# Fitting a nanobody to a monooxygenase surface

A proline, its side chain locked into a ring, sits on a helix of antibiotic biosynthesis monooxygenase. Around it lie leucines, arginines and acidic residues, and this mixed surface is our nanobody's target. All structures and binding effects here are computed predictions, not measurements made in a lab.

Target sequence: MIKVLIERVIAEGLEVPYEAAARNILQRAIQSPGYLFGESFIDMQRPNYRFVIVTWQNYHSWERWEQSPERRECLDAFAPLLLEEEKITLLEPL

Starting nanobody: QVQLVESGGGLVQAGGSLRLSCTASGYTDDIASMAWYRQAPGKERELVAAITDSGTKLYADSVKGRFTISRDNTKNTVSLQMDSLKPEDTAVYYCNAFVWSRGSFSFRLFWGQGTQVTVSS

Backbone model:
Amino acid sequence: MIKVLIERVIAEGLEVPYEAAARNILQRAIQSPGYLFGESFIDMQRPNYRFVIVTWQNYHSWERWEQSPERRECLDAFAPLLLEEEKITLLEPL
Amino acid sequence: QVQLVESGGGLVQAGGSLRLSCTASGYTDDIASMAWYRQAPGKERELVAAITDSGTKLYADSVKGRFTISRDNTKNTVSLQMDSLKPEDTAVYYCNAFVWSRGSFSFRLFWGQGTQVTVSS
Repeated sequence: MIKVLIERVIAEGLEVPYEAAARNILQRAIQSPGYLFGESFIDMQRPNYRFVIVTWQNYHSWERWEQSPERRECLDAFAPLLLEEEKITLLEPL
Repeated sequence: QVQLVESGGGLVQAGGSLRLSCTASGYTDDIASMAWYRQAPGKERELVAAITDSGTKLYADSVKGRFTISRDNTKNTVSLQMDSLKPEDTAVYYCNAFVWSRGSFSFRLFWGQGTQVTVSS
């Protein structure tokens, strides 16, 4: 089991269209083998700073999803709303 | 590395038109989406228009109906036709591009240097 922390910085005023697109990418990820769970978060002090924590069965399940045409298509839909490249941190239980 | 070069900025009277162009060079085969942002003095950089890999177009409400984004994938060029220009459209206009990088499991974001658009009354 691994967790993937995804951090995104959204252009101000584009939070609503981002939230719709972010929901779509999570809905697509649910259909990928090895997906377990996902949650979205917002920085309480900086509303344009967004976080997603996704739990995958293992690294290979995440890697297959990350490299998938489905993930690429979802990202293309909201990438123009981002001010920075998304930051991805892979985590395993201590 | 991708390099983005903007052109077509300048001084124009209110109600006039300009056409901005942005050409990507370098690792251009993997460009997914391209966008125009703008920044006026003392303001945050804001989205003006974007075009995705699938051809979906996005516009800021303030420019909808006046600006048109288009893209020529054979030349990796995005254009912004700006009609009915207003003094509030005065800003530096930046092109950006998202480049899909399979080997790094992420996209890369590149920005141009910007082109000045000044709309006088």

Numbering runs sequentially along each chain, not by an antibody scheme. Initially, the binder's third variable loop, CDR3, spans target helix residues Glu66 to Ala79 and the loop from Leu82 to Glu86, while binder Ser33, Tyr37 and Ala50 gather around that proline, Pro80. Each candidate edits the running best and is compared with it.

## 1. W100R

Problem: What does W100R do in CDR3?

Solution: It is predicted to destabilize the complex greatly, leaving no reliable pose. Trp100 lies against target Arg72 and Leu75. Arginine probably suits neither, removing a broad ring and bringing positive charge toward another arginine.

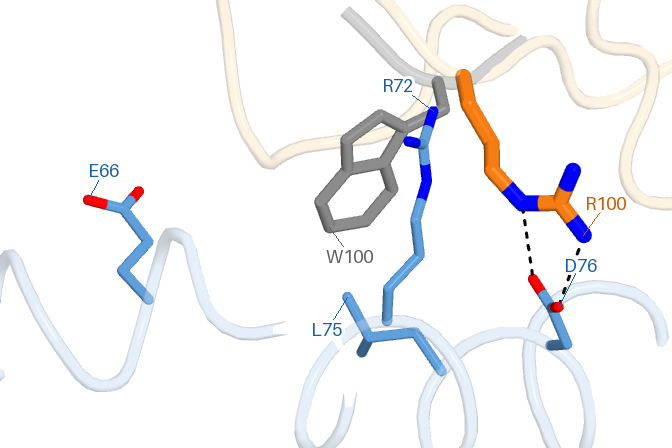
W100R near target Arg72 and Leu75, with the old side chain gray, the new one orange and target residues blue. These views use one predicted model apiece and draw its polar contacts as dashes; the discussion ignores those that don't recur across predictions.

## 2. F98L

Problem: How does F98L, also in CDR3, fare?

Solution: This candidate is expected to be a much weaker binder, and its placement is uncertain. Phe98 covers target Ala79 and Leu82. Leucine is also hydrophobic, but may be too small to replace the flat ring.

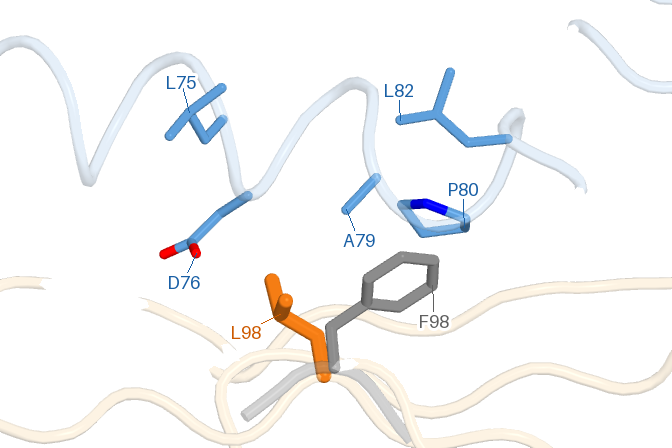
F98L with target Ala79 and Leu82.

## 3. L109I

Problem: Does L109I, a swap between isomers in CDR3, matter?

Solution: The modelled interaction gets much weaker. Ile109 keeps leucine's contact with target Glu84 and backbone hydrogen bond to Glu85, and adds Leu82. Target Asp76 trades a hydrogen bond with binder Asp53's backbone for one with Trp100. These contacts don't explain the drop.

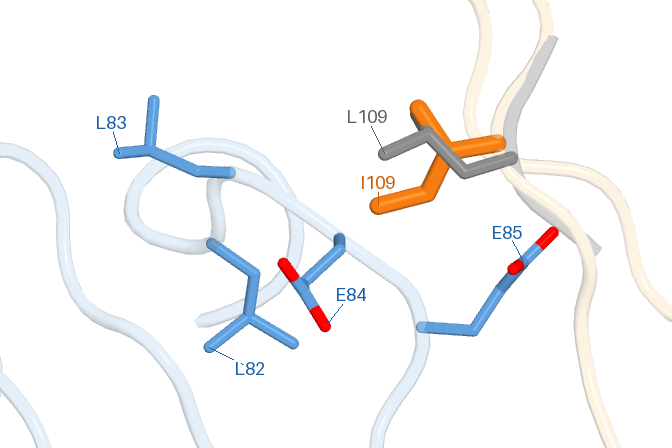
L109I with target Leu82, Glu84 and Glu85.

## 4. F107Y

Problem: What comes of adding a hydroxyl to CDR3 with F107Y?

Solution: It is predicted to stabilize the complex and becomes the running best. The ring still rests on target Leu75 and Leu82, now touches Glu85, and Tyr107 hydrogen-bonds to Glu86's side chain and backbone. Tyrosine seems suited to this border between oily and polar surface. Binder Phe105 also gains target Ser68 and Arg72, and Trp100 replaces Asp53 as Asp76's partner.

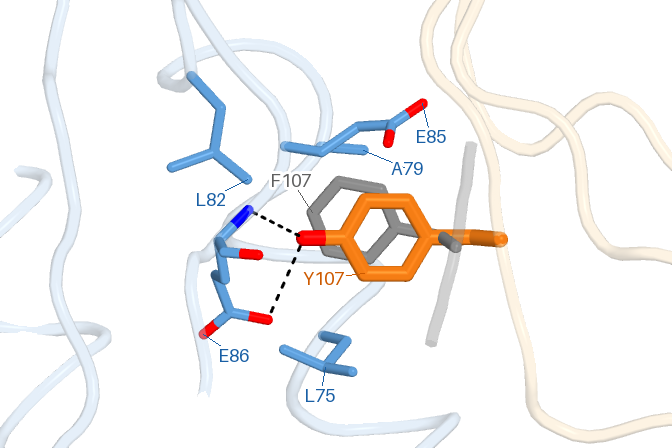
F107Y with target Leu75, Leu82 and Glu86.

## 5. L109H

Problem: How does CDR3 respond to L109H?

Solution: Expect a far weaker binder, with no dependable pose. In the running best, Leu109 nestles against target Leu82, Glu84 and Glu85. Histidine's polar ring may fit that space poorly.

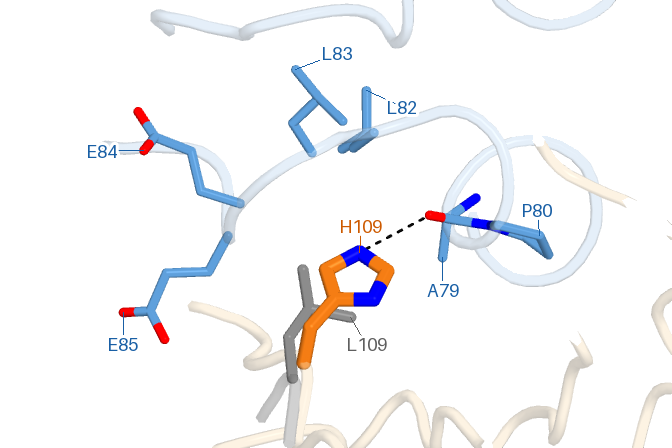
L109H with target Leu82, Glu84 and Glu85.

## 6. L58S+Y107V

Problem: What happens with L58S in CDR2 and Y107V in CDR3?

Solution: The modelled interaction gets far weaker, and the pose is unresolved. Leu58 only grazes target Leu81, whereas valine gives up Tyr107's ring and the hydroxyl available to Glu86. That makes Y107V the likelier cause, though neither edit is tested alone.

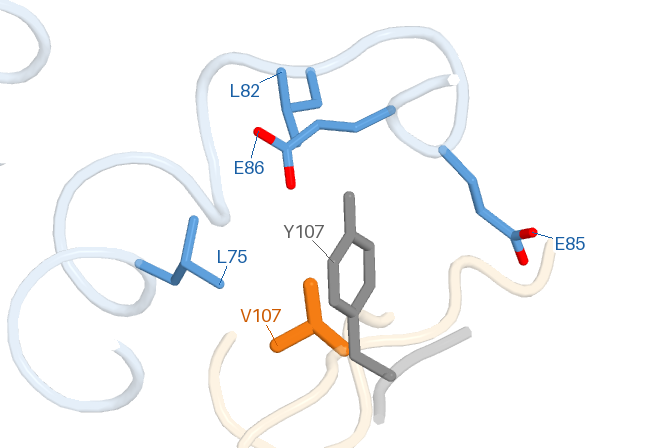
Y107V laid onto the earlier pose, with target Leu75, Leu82 and Glu86.

## 7. S33L+L109G

Problem: What about S33L in CDR1 with L109G in CDR3?

Solution: Together they are predicted to destabilize the complex severely, with no trustworthy placement. Leucine may crowd target Ala79 and Pro80, which Ser33 just brushes. Glycine removes the side chain beside target Leu82 and may loosen the backbone bonded to Glu85. Either could be responsible.

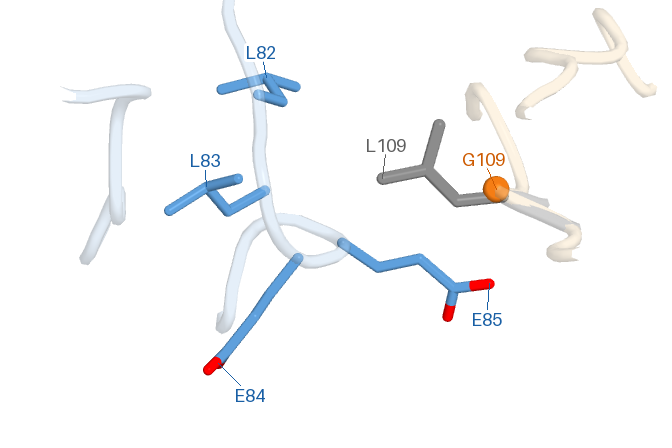
L109G laid onto the earlier pose, with target Leu82, Glu84 and Glu85.

## 8. D30G+A32S

Problem: How does CDR1 take D30G+A32S?

Solution: The result is expected to be a much weaker binder. Ser32 gains a hydrogen bond to target Asp76, but Gly30 loses aspartate's salt bridge with Arg72. Binder Trp100 also lets go of Asp76, and Phe105 of Ser68 and Arg72. The missing charge pair is a plausible cause.

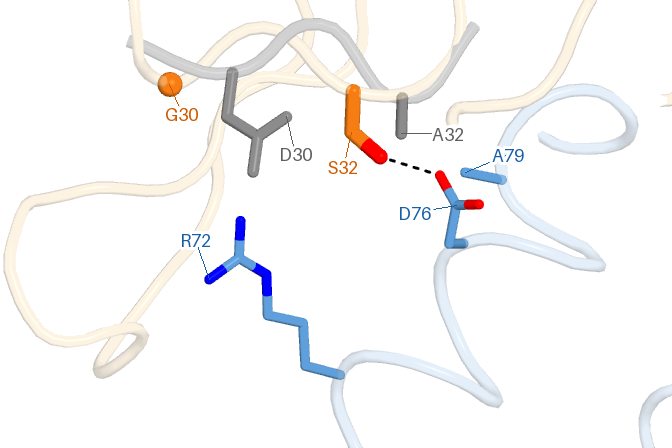
D30G+A32S with target Arg72, Asp76 and Ala79.

## 9. R108K+L109H

Problem: What follows from R108K+L109H in CDR3?

Solution: The modelled interaction weakens sharply, and no convincing pose emerges. Arg108 forms a salt bridge with target Glu85, and lysine keeps the necessary charge. L109H alone already gives a large predicted loss, so this says little about lysine.

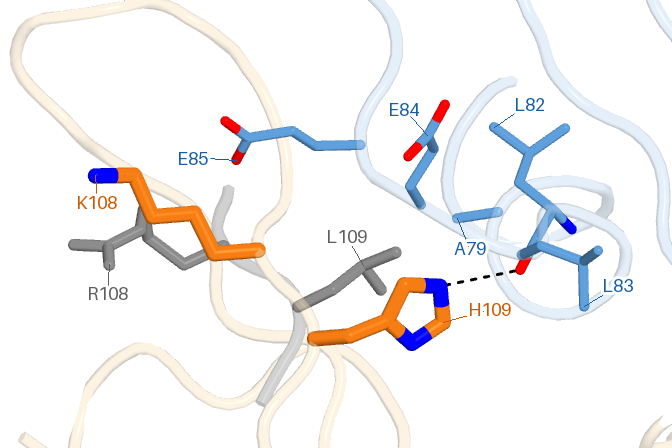
R108K+L109H with target Leu82, Glu84 and Glu85.

## 10. R108Y+L109V

Problem: How does R108Y+L109V fare at the same positions?

Solution: This pair is predicted to destabilize the complex greatly, leaving the pose in doubt. Tyrosine cannot form Arg108's salt bridge with target Glu85, and valine has less reach toward Leu82 than Leu109. Their effects can't be separated.

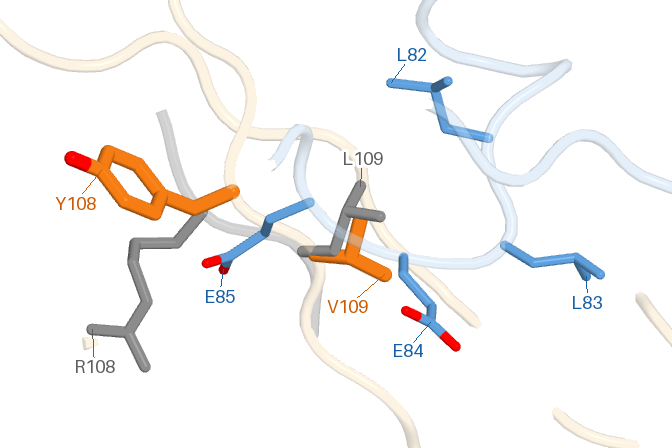
R108Y+L109V laid onto the earlier pose, with target Leu82 and Glu85.

## 11. F98M+F105N

Problem: What does F98M+F105N do to CDR3?

Solution: It is expected to make a far weaker binder. Met98 keeps target Ala79 and adds Leu82, but Asn105 retains only Gln67 from Phe105's spread over Gln67, Ser68, Pro69 and Arg72. Binder Tyr107 loses its bond to Glu86's backbone and replaces Trp100 at Asp76. Removing two rings may unsettle the whole loop.

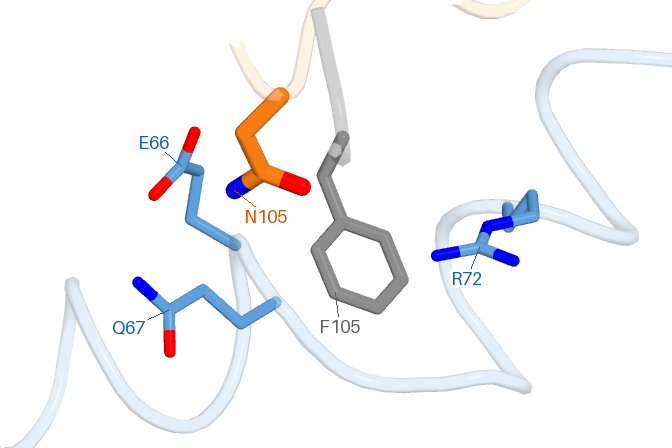
F105N near target Glu66, Gln67 and Arg72, with the old binder laid onto the new pose.

## 12. A32S+K57I

Problem: What happens when A32S in CDR1 joins K57I in CDR2?

Solution: The modelled interaction gets stronger, and both edits enter the running best. Ala32 only skims target Asp76 and Ala79, while Ser32 hydrogen-bonds to Asp76, this time with binder Asp30 retained. Neither residue at binder position 57 makes lasting contact. The serine is the visible explanation, but K57I could contribute indirectly.

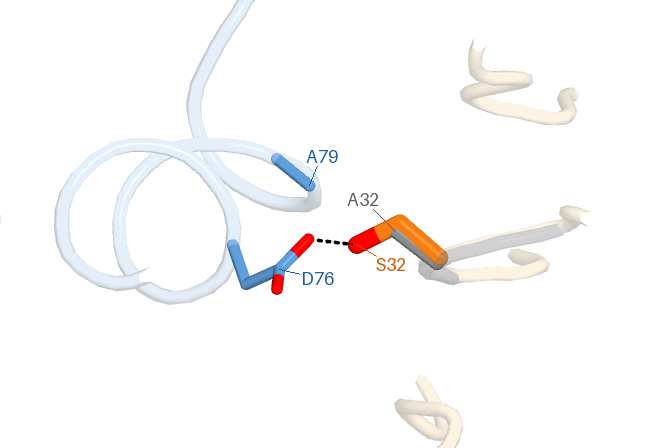
A32S with target Asp76 and Ala79.

## 13. S33Y

Problem: What is the effect of S33Y in CDR1?

Solution: A large destabilization of the complex is predicted. Tyr33 turns serine's light touch into packing against target Ala79 and Pro80, plus a hydrogen bond to Ala79's backbone. However, binder Tyr37 loses target Ala11, Leu109 loses Leu82, and Glu44 sits close to the like-charged target Glu12. The bulk may shift the binder.

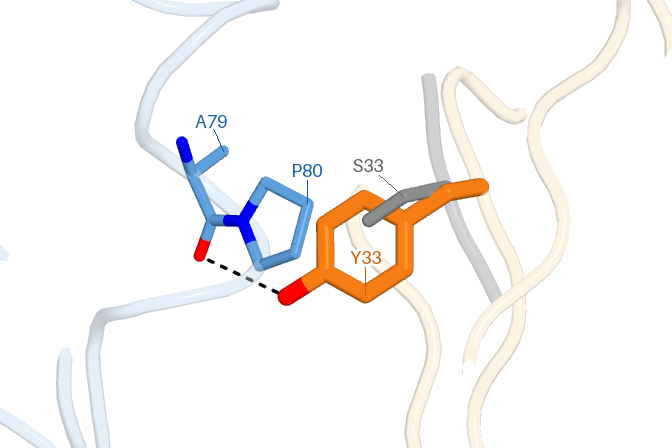
S33Y with target Ala79 and Pro80.

## 14. S104G+L109I

Problem: How does S104G+L109I play out in CDR3?

Solution: This candidate is expected to be a stronger binder and becomes the running best. Where Ser104 grazes target Arg72, Gly104 makes a backbone hydrogen bond to it, perhaps through added flexibility, although Phe105 loses its Arg72 contact. Ile109 keeps leucine's contacts with target Leu82, Glu84 and Glu85. Given candidate 3, isoleucine's effect may depend on context, and neither edit earns sole credit.

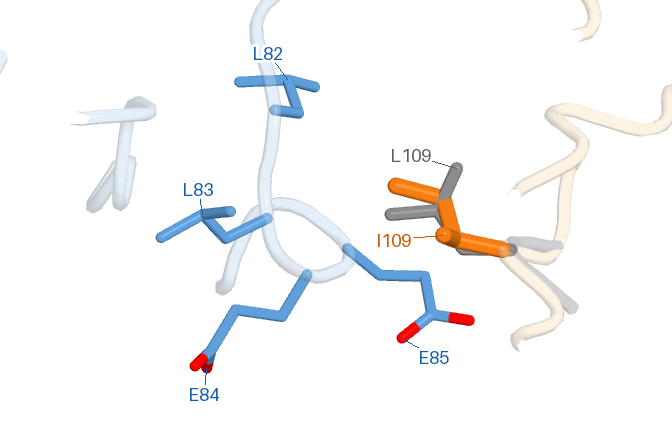
L109I with target Leu82, Glu84 and Glu85.

## 15. S32A+R108L

Problem: What results from S32A in CDR1 and R108L in CDR3?

Solution: The modelled interaction gets weaker. Ala32 gives up the hydrogen bond to target Asp76, and Leu108 touches Glu85 without arginine's salt bridge. Binder Glu44 also nears target Glu12. Both edits remove partners for acidic residues, so both may contribute.

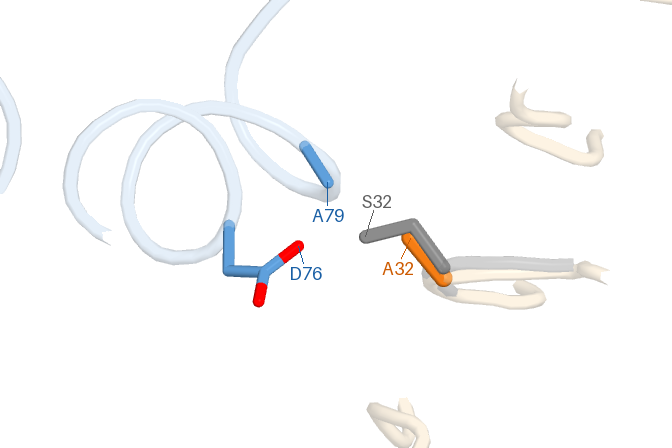
S32A with target Asp76 and Ala79.

## 16. S32F

Problem: What does S32F do in CDR1?

Solution: It is predicted to destabilize the complex. Phe32 trades serine's hydrogen bond for packing against target Arg72, Leu75 and Asp76. Binder residues 52 to 54 gain hydrogen bonds to Asp76, but Trp100 loses its own, Gly104 releases Arg72, and Phe105 leaves Ser68. The ring seems to disturb CDR3's grip.

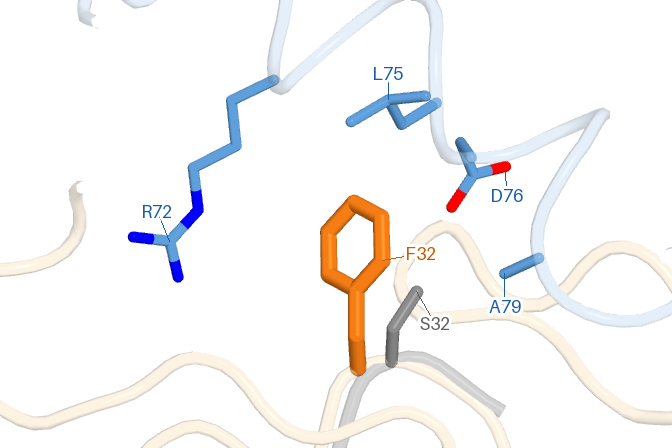
S32F with target Arg72, Leu75 and Asp76.

## 17. S33R+F98L

Problem: How does S33R in CDR1 combine with F98L in CDR3?

Solution: Expect a much weaker binder. Arg33 reaches beyond serine to lie on target Pro80 and bond to Ala79's backbone, while Leu98 keeps Ala79. As with S33Y, binder Tyr37 loses target Ala11 and position 109 loses Leu82, suggesting crowding. F98L also fares badly alone, so the cause may be shared.

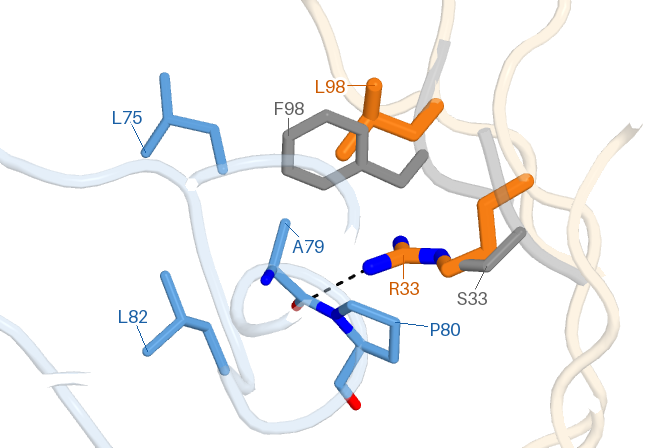
S33R+F98L with target Ala79, Pro80 and Leu82.

## What this target wants

The overall best is candidate 14, carrying A32S+K57I+S104G+F107Y+L109I. It is expected to be a much stronger binder than the start, and its interface is confidently modelled.

Final nanobody: QVQLVESGGGLVQAGGSLRLSCTASGYTDDISSMAWYRQAPGKERELVAAITDSGTILYADSVKGRFTISRDNTKNTVSLQMDSLKPEDTAVYYCNAFVWSRGGFSYRIFWGQGTQVTVSS

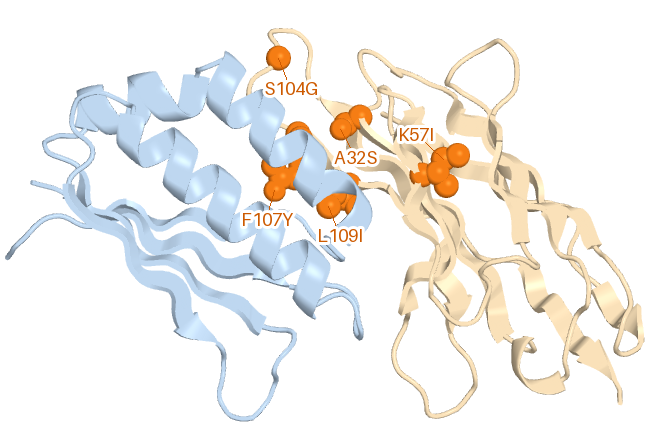
The final complex, with the target pale blue, the binder pale orange and side chains that differ from the start as orange spheres.

The predictions favor an aromatic CDR3: binder Phe98 on target Ala79, Trp100 on Arg72 and Leu75, and Phe105 on Gln67 and Ser68. At binder position 107, they favor tyrosine, which can hydrogen-bond to target Glu86. Position 109 appears to need leucine or, in a suitable context, isoleucine beside target Leu82. Binder framework residues Tyr37, Leu47 and Trp111 complete the interface around target Ala11, Leu14 and Leu83, though no edit tests them.

The favored designs also give the target's charges partners: binder Asp30 and the Gly104 backbone for Arg72, a small Ser32 for Asp76, and Arg108 for Glu85. Much of that evidence comes from paired edits.

The predictions argue against removing those rings or salt bridges, placing histidine at binder position 109, or adding bulk at positions 32 and 33, where new contacts come at the expense of existing ones.